The chemical problem at this site on an ArsR-type helix-turn-helix domain protein is its mixed surface. Acidic and basic side chains lie close to exposed backbone groups and nonpolar stretches of helix, so a binder has to suit polar and greasy neighbours at once.

Target sequence: MITLYDVITLRRIIMNIAAIRSIMDPVRIKIVQELSIKKTATTKEIALACGDIPQATLYRHLSALMKNEVIEVVSENKVRGILEKVYAIKENPSQTINNNLKSITKEDLSTIFSQFIISILTDFNSCISVPEVMKSISKNIGFTSTSLLLTNEELIEMLGEINKVVMKRINNQSESGRKLRKLSTIITTDSHE

Starting binder, a nanobody: QVQLVETGGGLVQAGGSLRLSCVASGGTFGIYRMGWFRQAPGKERDFVAGIFSGNDKTYYQDSVKGRFTISRDNAKNTVYLQMNSLKPEDTAVYYCKAGVEIGWFPPGLYAVWGRGTLVTVSS

This is the structural model for those sequences.
Amino acid sequence: MITLYDVITLRRIIMNIAAIRSIMDPVRIKIVQELSIKKTATTKEIALACGDIPQATLYRHLSALMKNEVIEVVSENKVRGILEKVYAIKENPSQTINNNLKSITKEDLSTIFSQFIISILTDFNSCISVPEVMKSISKNIGFTSTSLLLTNEELIEMLGEINKVVMKRINNQSESGRKLRKLSTIITTDSHE
Amino acid sequence: QVQLVETGGGLVQAGGSLRLSCVASGGTFGIYRMGWFRQAPGKERDFVAGIFSGNDKTYYQDSVKGRFTISRDNAKNTVYLQMNSLKPEDTAVYYCKAGVEIGWFPPGLYAVWGRGTLVTVSS
């Protein structure tokens, strides 16, 4: 099951609360994931990535993502008189993101985070079900928790450094020897201040 | 804050060529894609050409295919638009756009625009 976690953790997914809620569907999440990794995809390539779903169902999902401004068409190819659309992710305007963050309730945030945790658990259980992973555990999975005493400035600096390391790899394309790795990061602060 | 700075605009005669450049700078960010848009007087801003980071896939508005070439350098924060066989109808302010990922809260993919550079094609 592809979850909201895949949408949030790809860093290129819209952090609009309304858009997040509209794409809380396994098929829509998979479409956005495919576009995030591959940059573009045709309707046929998306259909292949989504497996065996009815064509009408796929078009309904694509229409919904278009209506919510999550994806857009960047080109059209004519193949023997048939128009083939090529899709990409549509960027958020900054103002839209700021407005949605101001309206987020603690119930919304708790729901989104619960889905995030569930998706991590689902991905972990799927990962360890693969025999090759069990042969090389330390090369495929890991988790840890570390507590740090940081000022606000030190936290911002640390998160910036982590971001810089991730961004060096964010545009890697498929090639021999690359596997999809999911790095999930959680920061909390003691609220007894 | 990510900033985009365009250069290379100017006056050129029909049939001539220009090369536009756009540099993205300002902090730590990833680039999803960069591209060019243009706005002729009294018209809405129109897409011209785009290029994706990572795979360097390009896409063009039909009216510029074969005449314009978008590219980026190895630094991957600079995009170019080589404009050949220019026509008076190409006269517009040309804007650079980047899709960028910035920050942790909120994480996301955001549009950033340059201030534009004027291209005038005389007949």

All structures and binding effects here are computational predictions, with no experimental measurement behind them. Residues are numbered sequentially along each chain, not by an antibody scheme. Each candidate makes one replacement in the binder and is compared with the incumbent, the best design so far, which at first is the starting nanobody.

## Candidate 1: position 110

With phenylalanine in place of Tyr110 in CDR3, predicted binding is unchanged from the incumbent. The tyrosine lies against the target's Asn92 and Ile97, while phenylalanine meets Asn92, Ser94 and Gln95. The hydroxyl seems dispensable, but the tie leaves the incumbent in place.

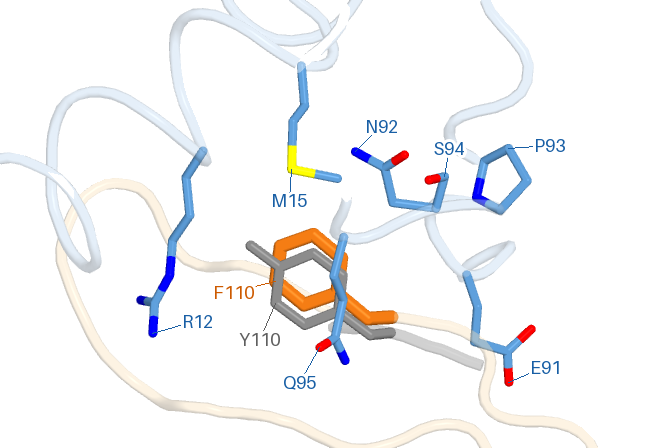
Phenylalanine in place of Tyr110 near target Asn92, Ser94 and Gln95, with the old side chain gray, the new one orange and target residues blue. Dashes in these pictures mark polar contacts in a single prediction; the text counts only contacts that most of the models share.

## Candidate 2: position 111

What asparagine in place of Ala111 does to predicted binding is reduce it sharply. This CDR3 alanine hydrogen-bonds to the target's Asn92, backbone to backbone, and the variant finds no reliable pose. A larger, polar side chain may disturb that close pairing.

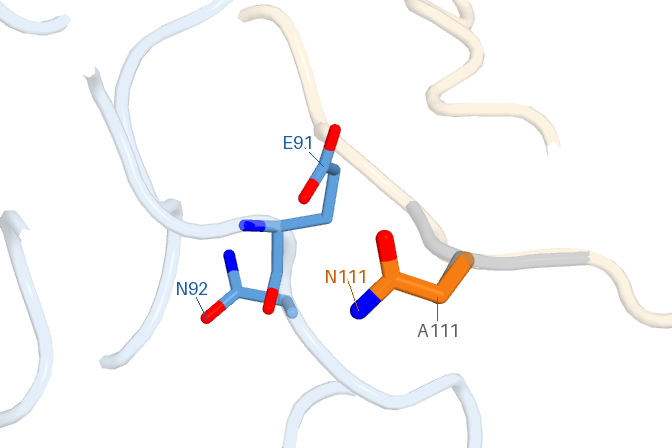
Asparagine in place of Ala111, overlaid on the earlier pose beside target Glu91 and Asn92.

## Candidate 3: position 55

Serine in place of Asn55 in CDR2 lowers predicted target engagement. Asparagine hydrogen-bonds to the backbone of target Lys38 and rests on Lys39, whereas serine only grazes Lys39, probably for lack of reach. The binder's Lys57 gains bonds to the backbone of target Lys38 and Thr40, without making up the difference.

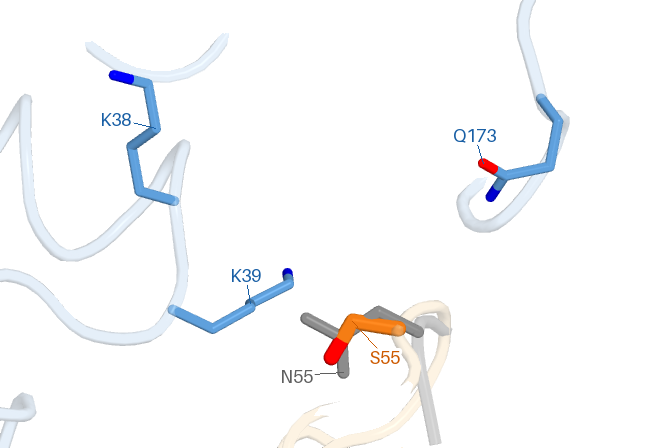
Serine in place of Asn55, with target Lys38 and Lys39.

## Candidate 4: position 32

Glutamate in place of Tyr32 in CDR1 is a large predicted regression. The tyrosine both presses against the target's Lys39 and Ile89 and hydrogen-bonds to their backbone. Glutamate has no ring and no hydroxyl to donate a bond, which may explain why no dependable pose emerges.

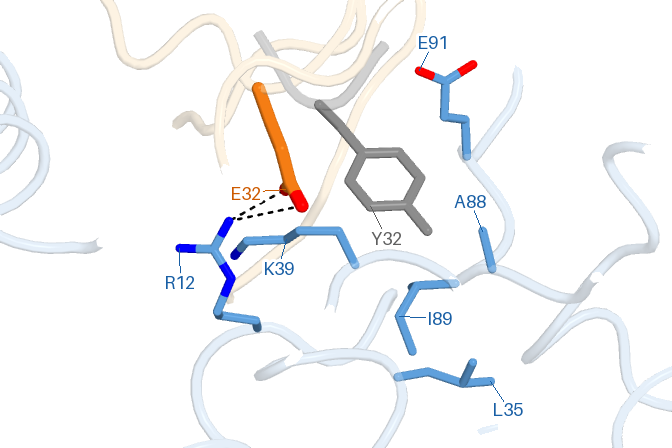
Glutamate in place of Tyr32, with target Lys39, Ile89 and Glu91.

## Candidate 5: position 108

What tyrosine in place of Gly108 does to computed binding is weaken it. The CDR3 glycine pairs its backbone with that of target Arg11. Tyrosine instead contacts the target's Met15 and Ile20, and the pose shifts, costing the binder's Trp104 its hydrogen bond to target Leu159. The ring apparently finds nonpolar partners at the expense of the existing fit.

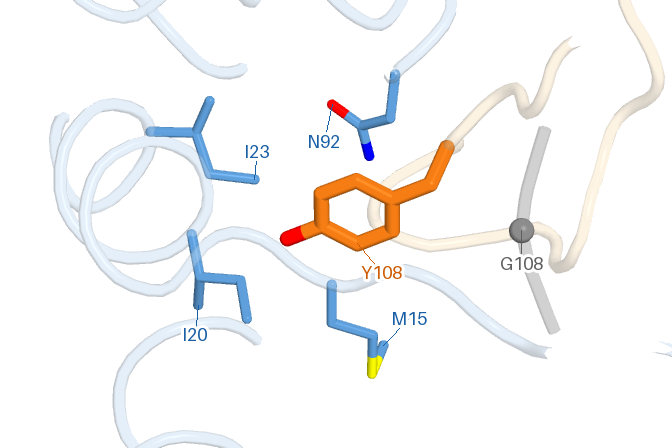
Tyrosine in place of Gly108 near target Met15 and Ile20, with the old binder overlaid on the new pose.

## Candidate 6: position 111

Glycine in place of Ala111 cuts predicted engagement severely, leaving no trustworthy pose. Glycine could in principle keep the backbone bond to target Asn92, but its flexibility may loosen the chain. Taken with the asparagine result, this suggests that the position needs a small residue that still restrains the backbone.

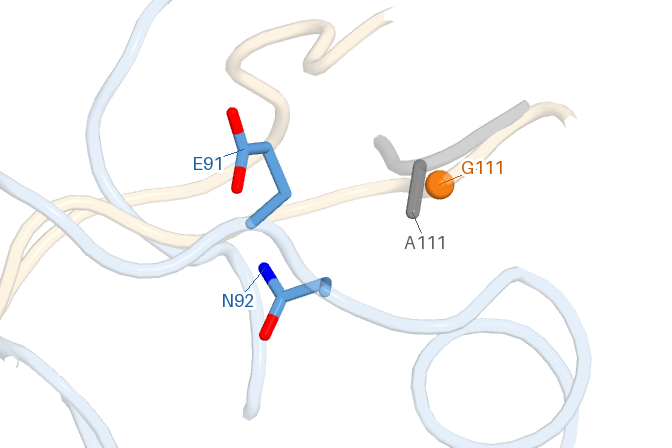
Glycine in place of Ala111, overlaid on the earlier pose beside target Glu91 and Asn92.

## Candidate 7: position 101

Lysine in place of Glu101 in CDR3 is a predicted step back from the incumbent. Glutamate lies against target Arg12, while lysine hydrogen-bonds to the backbone of target Ser36. The pose moves, and the binder's Thr28 leaves target Lys164 as its Tyr110 leaves target Asn92. A positive charge may sit poorly near Arg12.

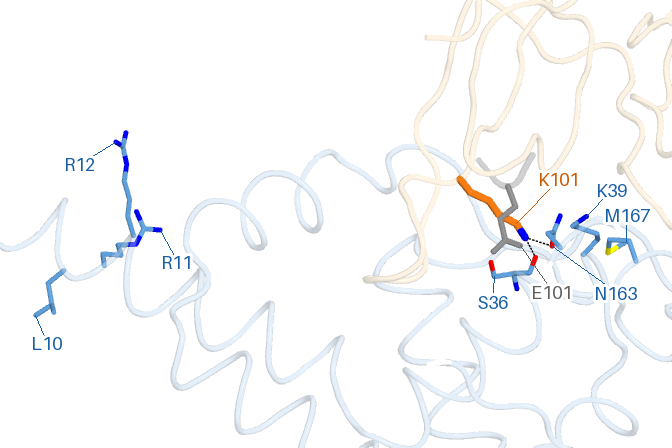
Lysine in place of Glu101, with target Arg12 and Ser36.

## Candidate 8: position 107

What isoleucine in place of Pro107 does to modelled binding is reduce it greatly. This CDR3 proline only brushes the target's Arg11 and Met15. In a shifted pose, isoleucine makes equally faint contact with the target's Ile104 and Leu109, and the bond from binder Trp104 to target Leu159 disappears. Proline's value probably lies in shaping the loop.

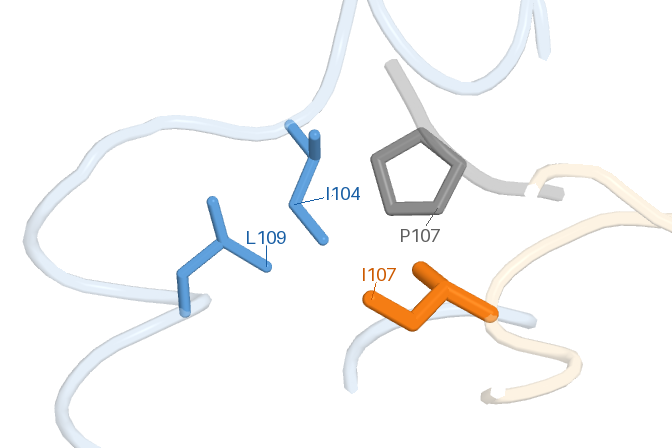
Isoleucine in place of Pro107 near target Ile104 and Leu109, with the old binder overlaid on the new pose.

## Candidate 9: position 33

Glycine in place of Arg33 in CDR1 makes predicted engagement far poorer. The arginine forms salt bridges with the target's Glu72 and Glu91 and hydrogen-bonds to the backbone of Ile89. Glycine removes the side chain responsible, and the variant has no credible pose, consistent with arginine anchoring this acidic patch.

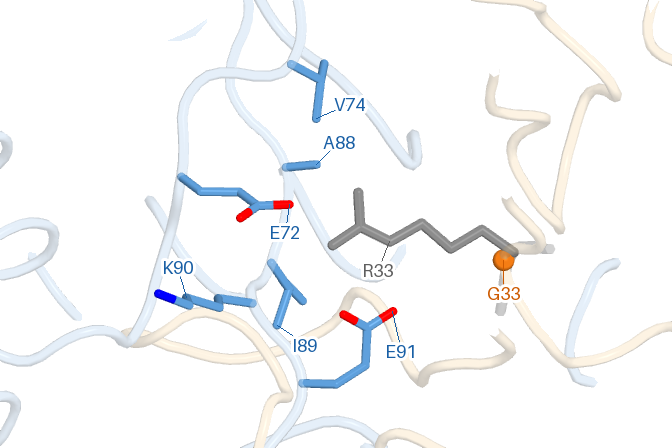
Glycine in place of Arg33, overlaid on the earlier pose with target Glu72, Ile89 and Glu91.

## Candidate 10: position 101

Tryptophan in place of Glu101 is a predicted improvement on the incumbent. Where glutamate meets target Arg12, the indole settles against the target's Met167 and Ile170. New hydrogen bonds also join binder Asn55 to target Thr40, and the backbone of binder Gly103 to target Asn163. A broad ring plausibly covers this nonpolar helix face better than either charged residue. This candidate becomes the incumbent, and Trp101 is carried forward.

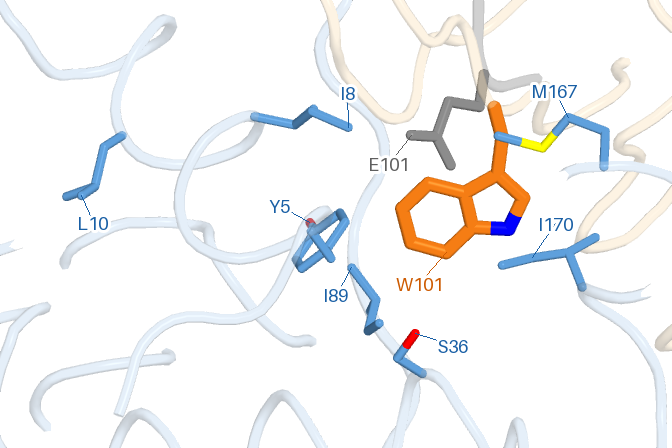
Tryptophan in place of Glu101, with target Met167 and Ile170.

## Candidate 11: position 52

What leucine in place of Phe52 does to predicted binding is lower it steeply. The CDR2 phenylalanine spans the target's Lys39, Thr40, Val74 and Ala88. Leucine ends up against target Asn171 in an altered pose, and binder Tyr32 loses its hold on target Lys39. Nonpolar character alone seems insufficient without the flat ring.

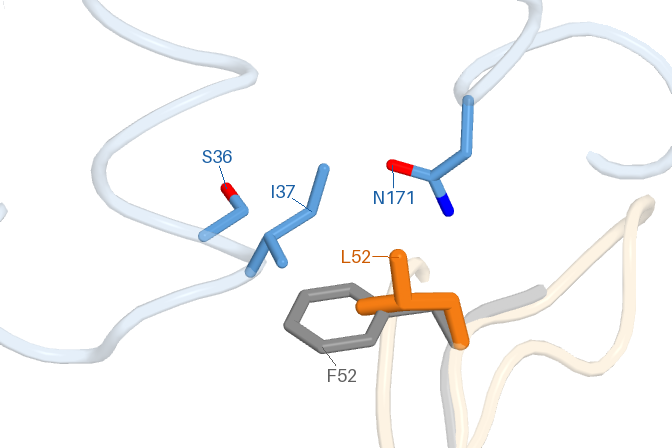
Leucine in place of Phe52 near target Asn171, with the old binder overlaid on the new pose.

## Candidate 12: position 32

With glutamine in place of Tyr32, computed engagement falls far below the incumbent's. Glutamine hydrogen-bonds to the target's Lys39 and Asn171, but tyrosine's packing on Lys39 and Ile89 is gone. The pose shifts, and binder Arg33 loses its bond to target Ile89. Since neutral glutamine suffers as glutamate does, the missing aromatic side chain is a likelier cause than charge alone.

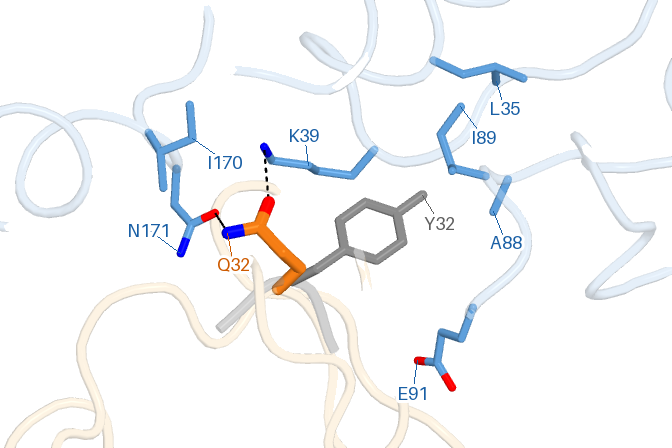
Glutamine in place of Tyr32, with target Lys39, Ile89 and Asn171.

## Candidate 13: position 106

Alanine in place of Pro106 in CDR3 brings no real predicted change. In the incumbent, proline only skims target Gln95, while alanine rests on target Met15 in a shifted pose. The binder's Phe29 gains contacts with target Lys168 and Asn171 as its Gly103 and Trp104 lose hydrogen bonds. These changes may roughly cancel, and the proline stays.

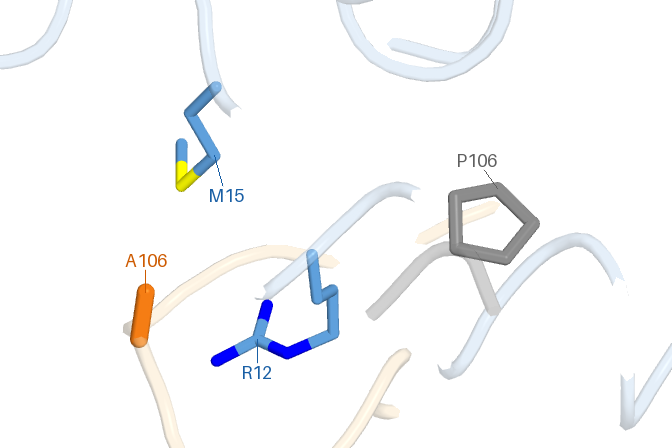
Alanine in place of Pro106 near target Arg12 and Met15, with the old binder overlaid on the new pose.

## Candidate 14: position 110

What glutamine in place of Tyr110 does to predicted binding is essentially nothing. Tyrosine now lies against the target's Asn92, Ser94 and Gln95, and glutamine makes only light contact with Glu91, Asn92 and Ser94. Neither hydroxyl nor ring appears to contribute much along this polar loop. The incumbent stands.

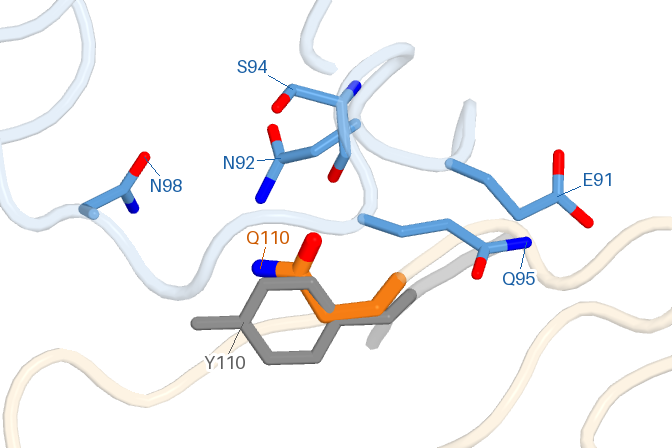
Glutamine in place of Tyr110, with target Glu91, Asn92 and Ser94.

## Candidate 15: position 107

Glutamate in place of Pro107 reduces predicted engagement drastically. Proline scarcely reaches target Arg11, yet without it no convincing pose appears, even with an acid that might complement the arginine. Direct contacts do not explain this. As with isoleucine, loss of proline's backbone constraint is the likely cause.

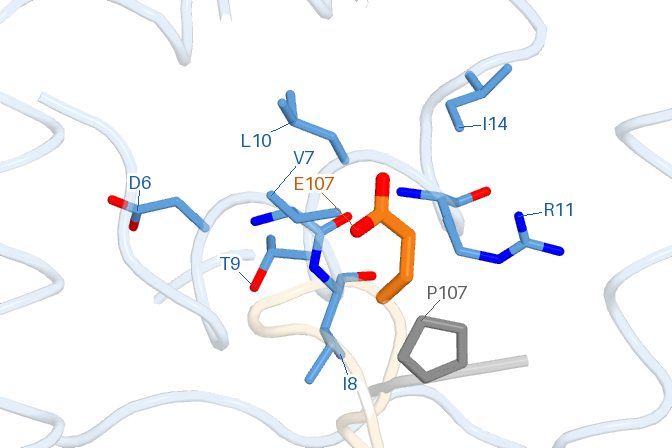
Glutamate in place of Pro107, overlaid on the earlier pose near target Leu10, Arg11 and Ile14.

## Candidate 16: position 53

Alanine in place of Ser53 in CDR2 is a predicted gain over the incumbent. Serine sits against target Asn171, whereas alanine just grazes Lys39 and Asn171, and binder Asn55 loses its bond to target Thr40. The contacts do not account for the gain, though shedding a poorly satisfied hydroxyl could help. This candidate becomes the incumbent, carrying both Ala53 and Trp101.

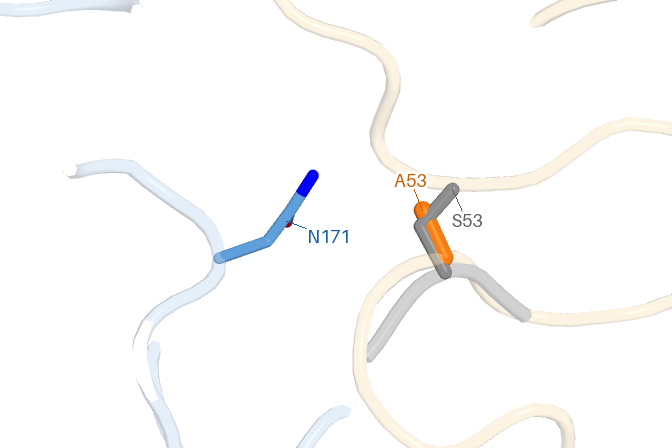
Alanine in place of Ser53, beside target Asn171.

## Candidate 17: position 52

What aspartate in place of Phe52 does to computed binding is weaken it severely. The ring's packing against target Lys39, Thr40 and Ala88 gives way to no reliable pose at all. A short acid, even near a lysine, seems no more able than leucine to substitute for the aromatic surface.

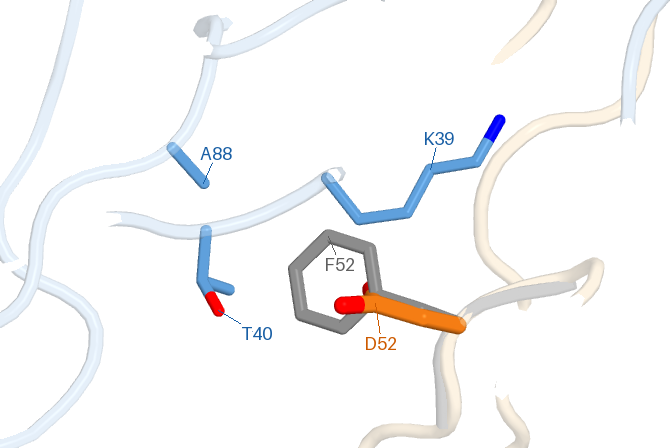
Aspartate in place of Phe52, overlaid on the earlier pose with target Lys39, Thr40 and Ala88.

## What the predictions favor

The best design overall is candidate 16, with tryptophan in place of Glu101 and alanine in place of Ser53. It is predicted to bind better than the starting nanobody, and its interface is modelled with confidence.

Final sequence: QVQLVETGGGLVQAGGSLRLSCVASGGTFGIYRMGWFRQAPGKERDFVAGIFAGNDKTYYQDSVKGRFTISRDNAKNTVYLQMNSLKPEDTAVYYCKAGVWIGWFPPGLYAVWGRGTLVTVSS

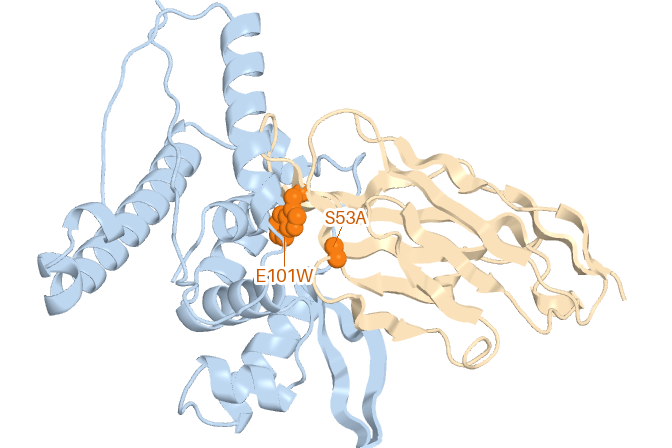
The whole final complex, with the target pale blue, the binder pale orange and the side chains that differ from the start as orange spheres.

The predictions favor aromatic binder residues at the heart of the site: Tyr32 against the target's Lys39 and Ile89, Phe52 over its Lys39, Thr40 and Ala88, and Trp101 on its Met167 and Ile170. The target's Glu72 and Glu91 call for positive charge, supplied by binder Arg33. Binder Lys97 also pairs with target Glu91, and binder Trp104 and Phe105 cover target Leu159, although these positions are untested.

Elsewhere in the binder, the predictions favor asparagine's reach at 55, alanine over serine at 53, and residues that seem to preserve CDR3's shape: Pro107, Gly108 and Ala111, the last pairing with the backbone of target Asn92. Positions 106 and 110 tolerate the replacements tried. The changes to avoid are removing the rings at 32 or 52, stripping away Arg33, putting lysine at 101, adding bulk at 108, and replacing Ala111 or Pro107, however little the proline touches the target.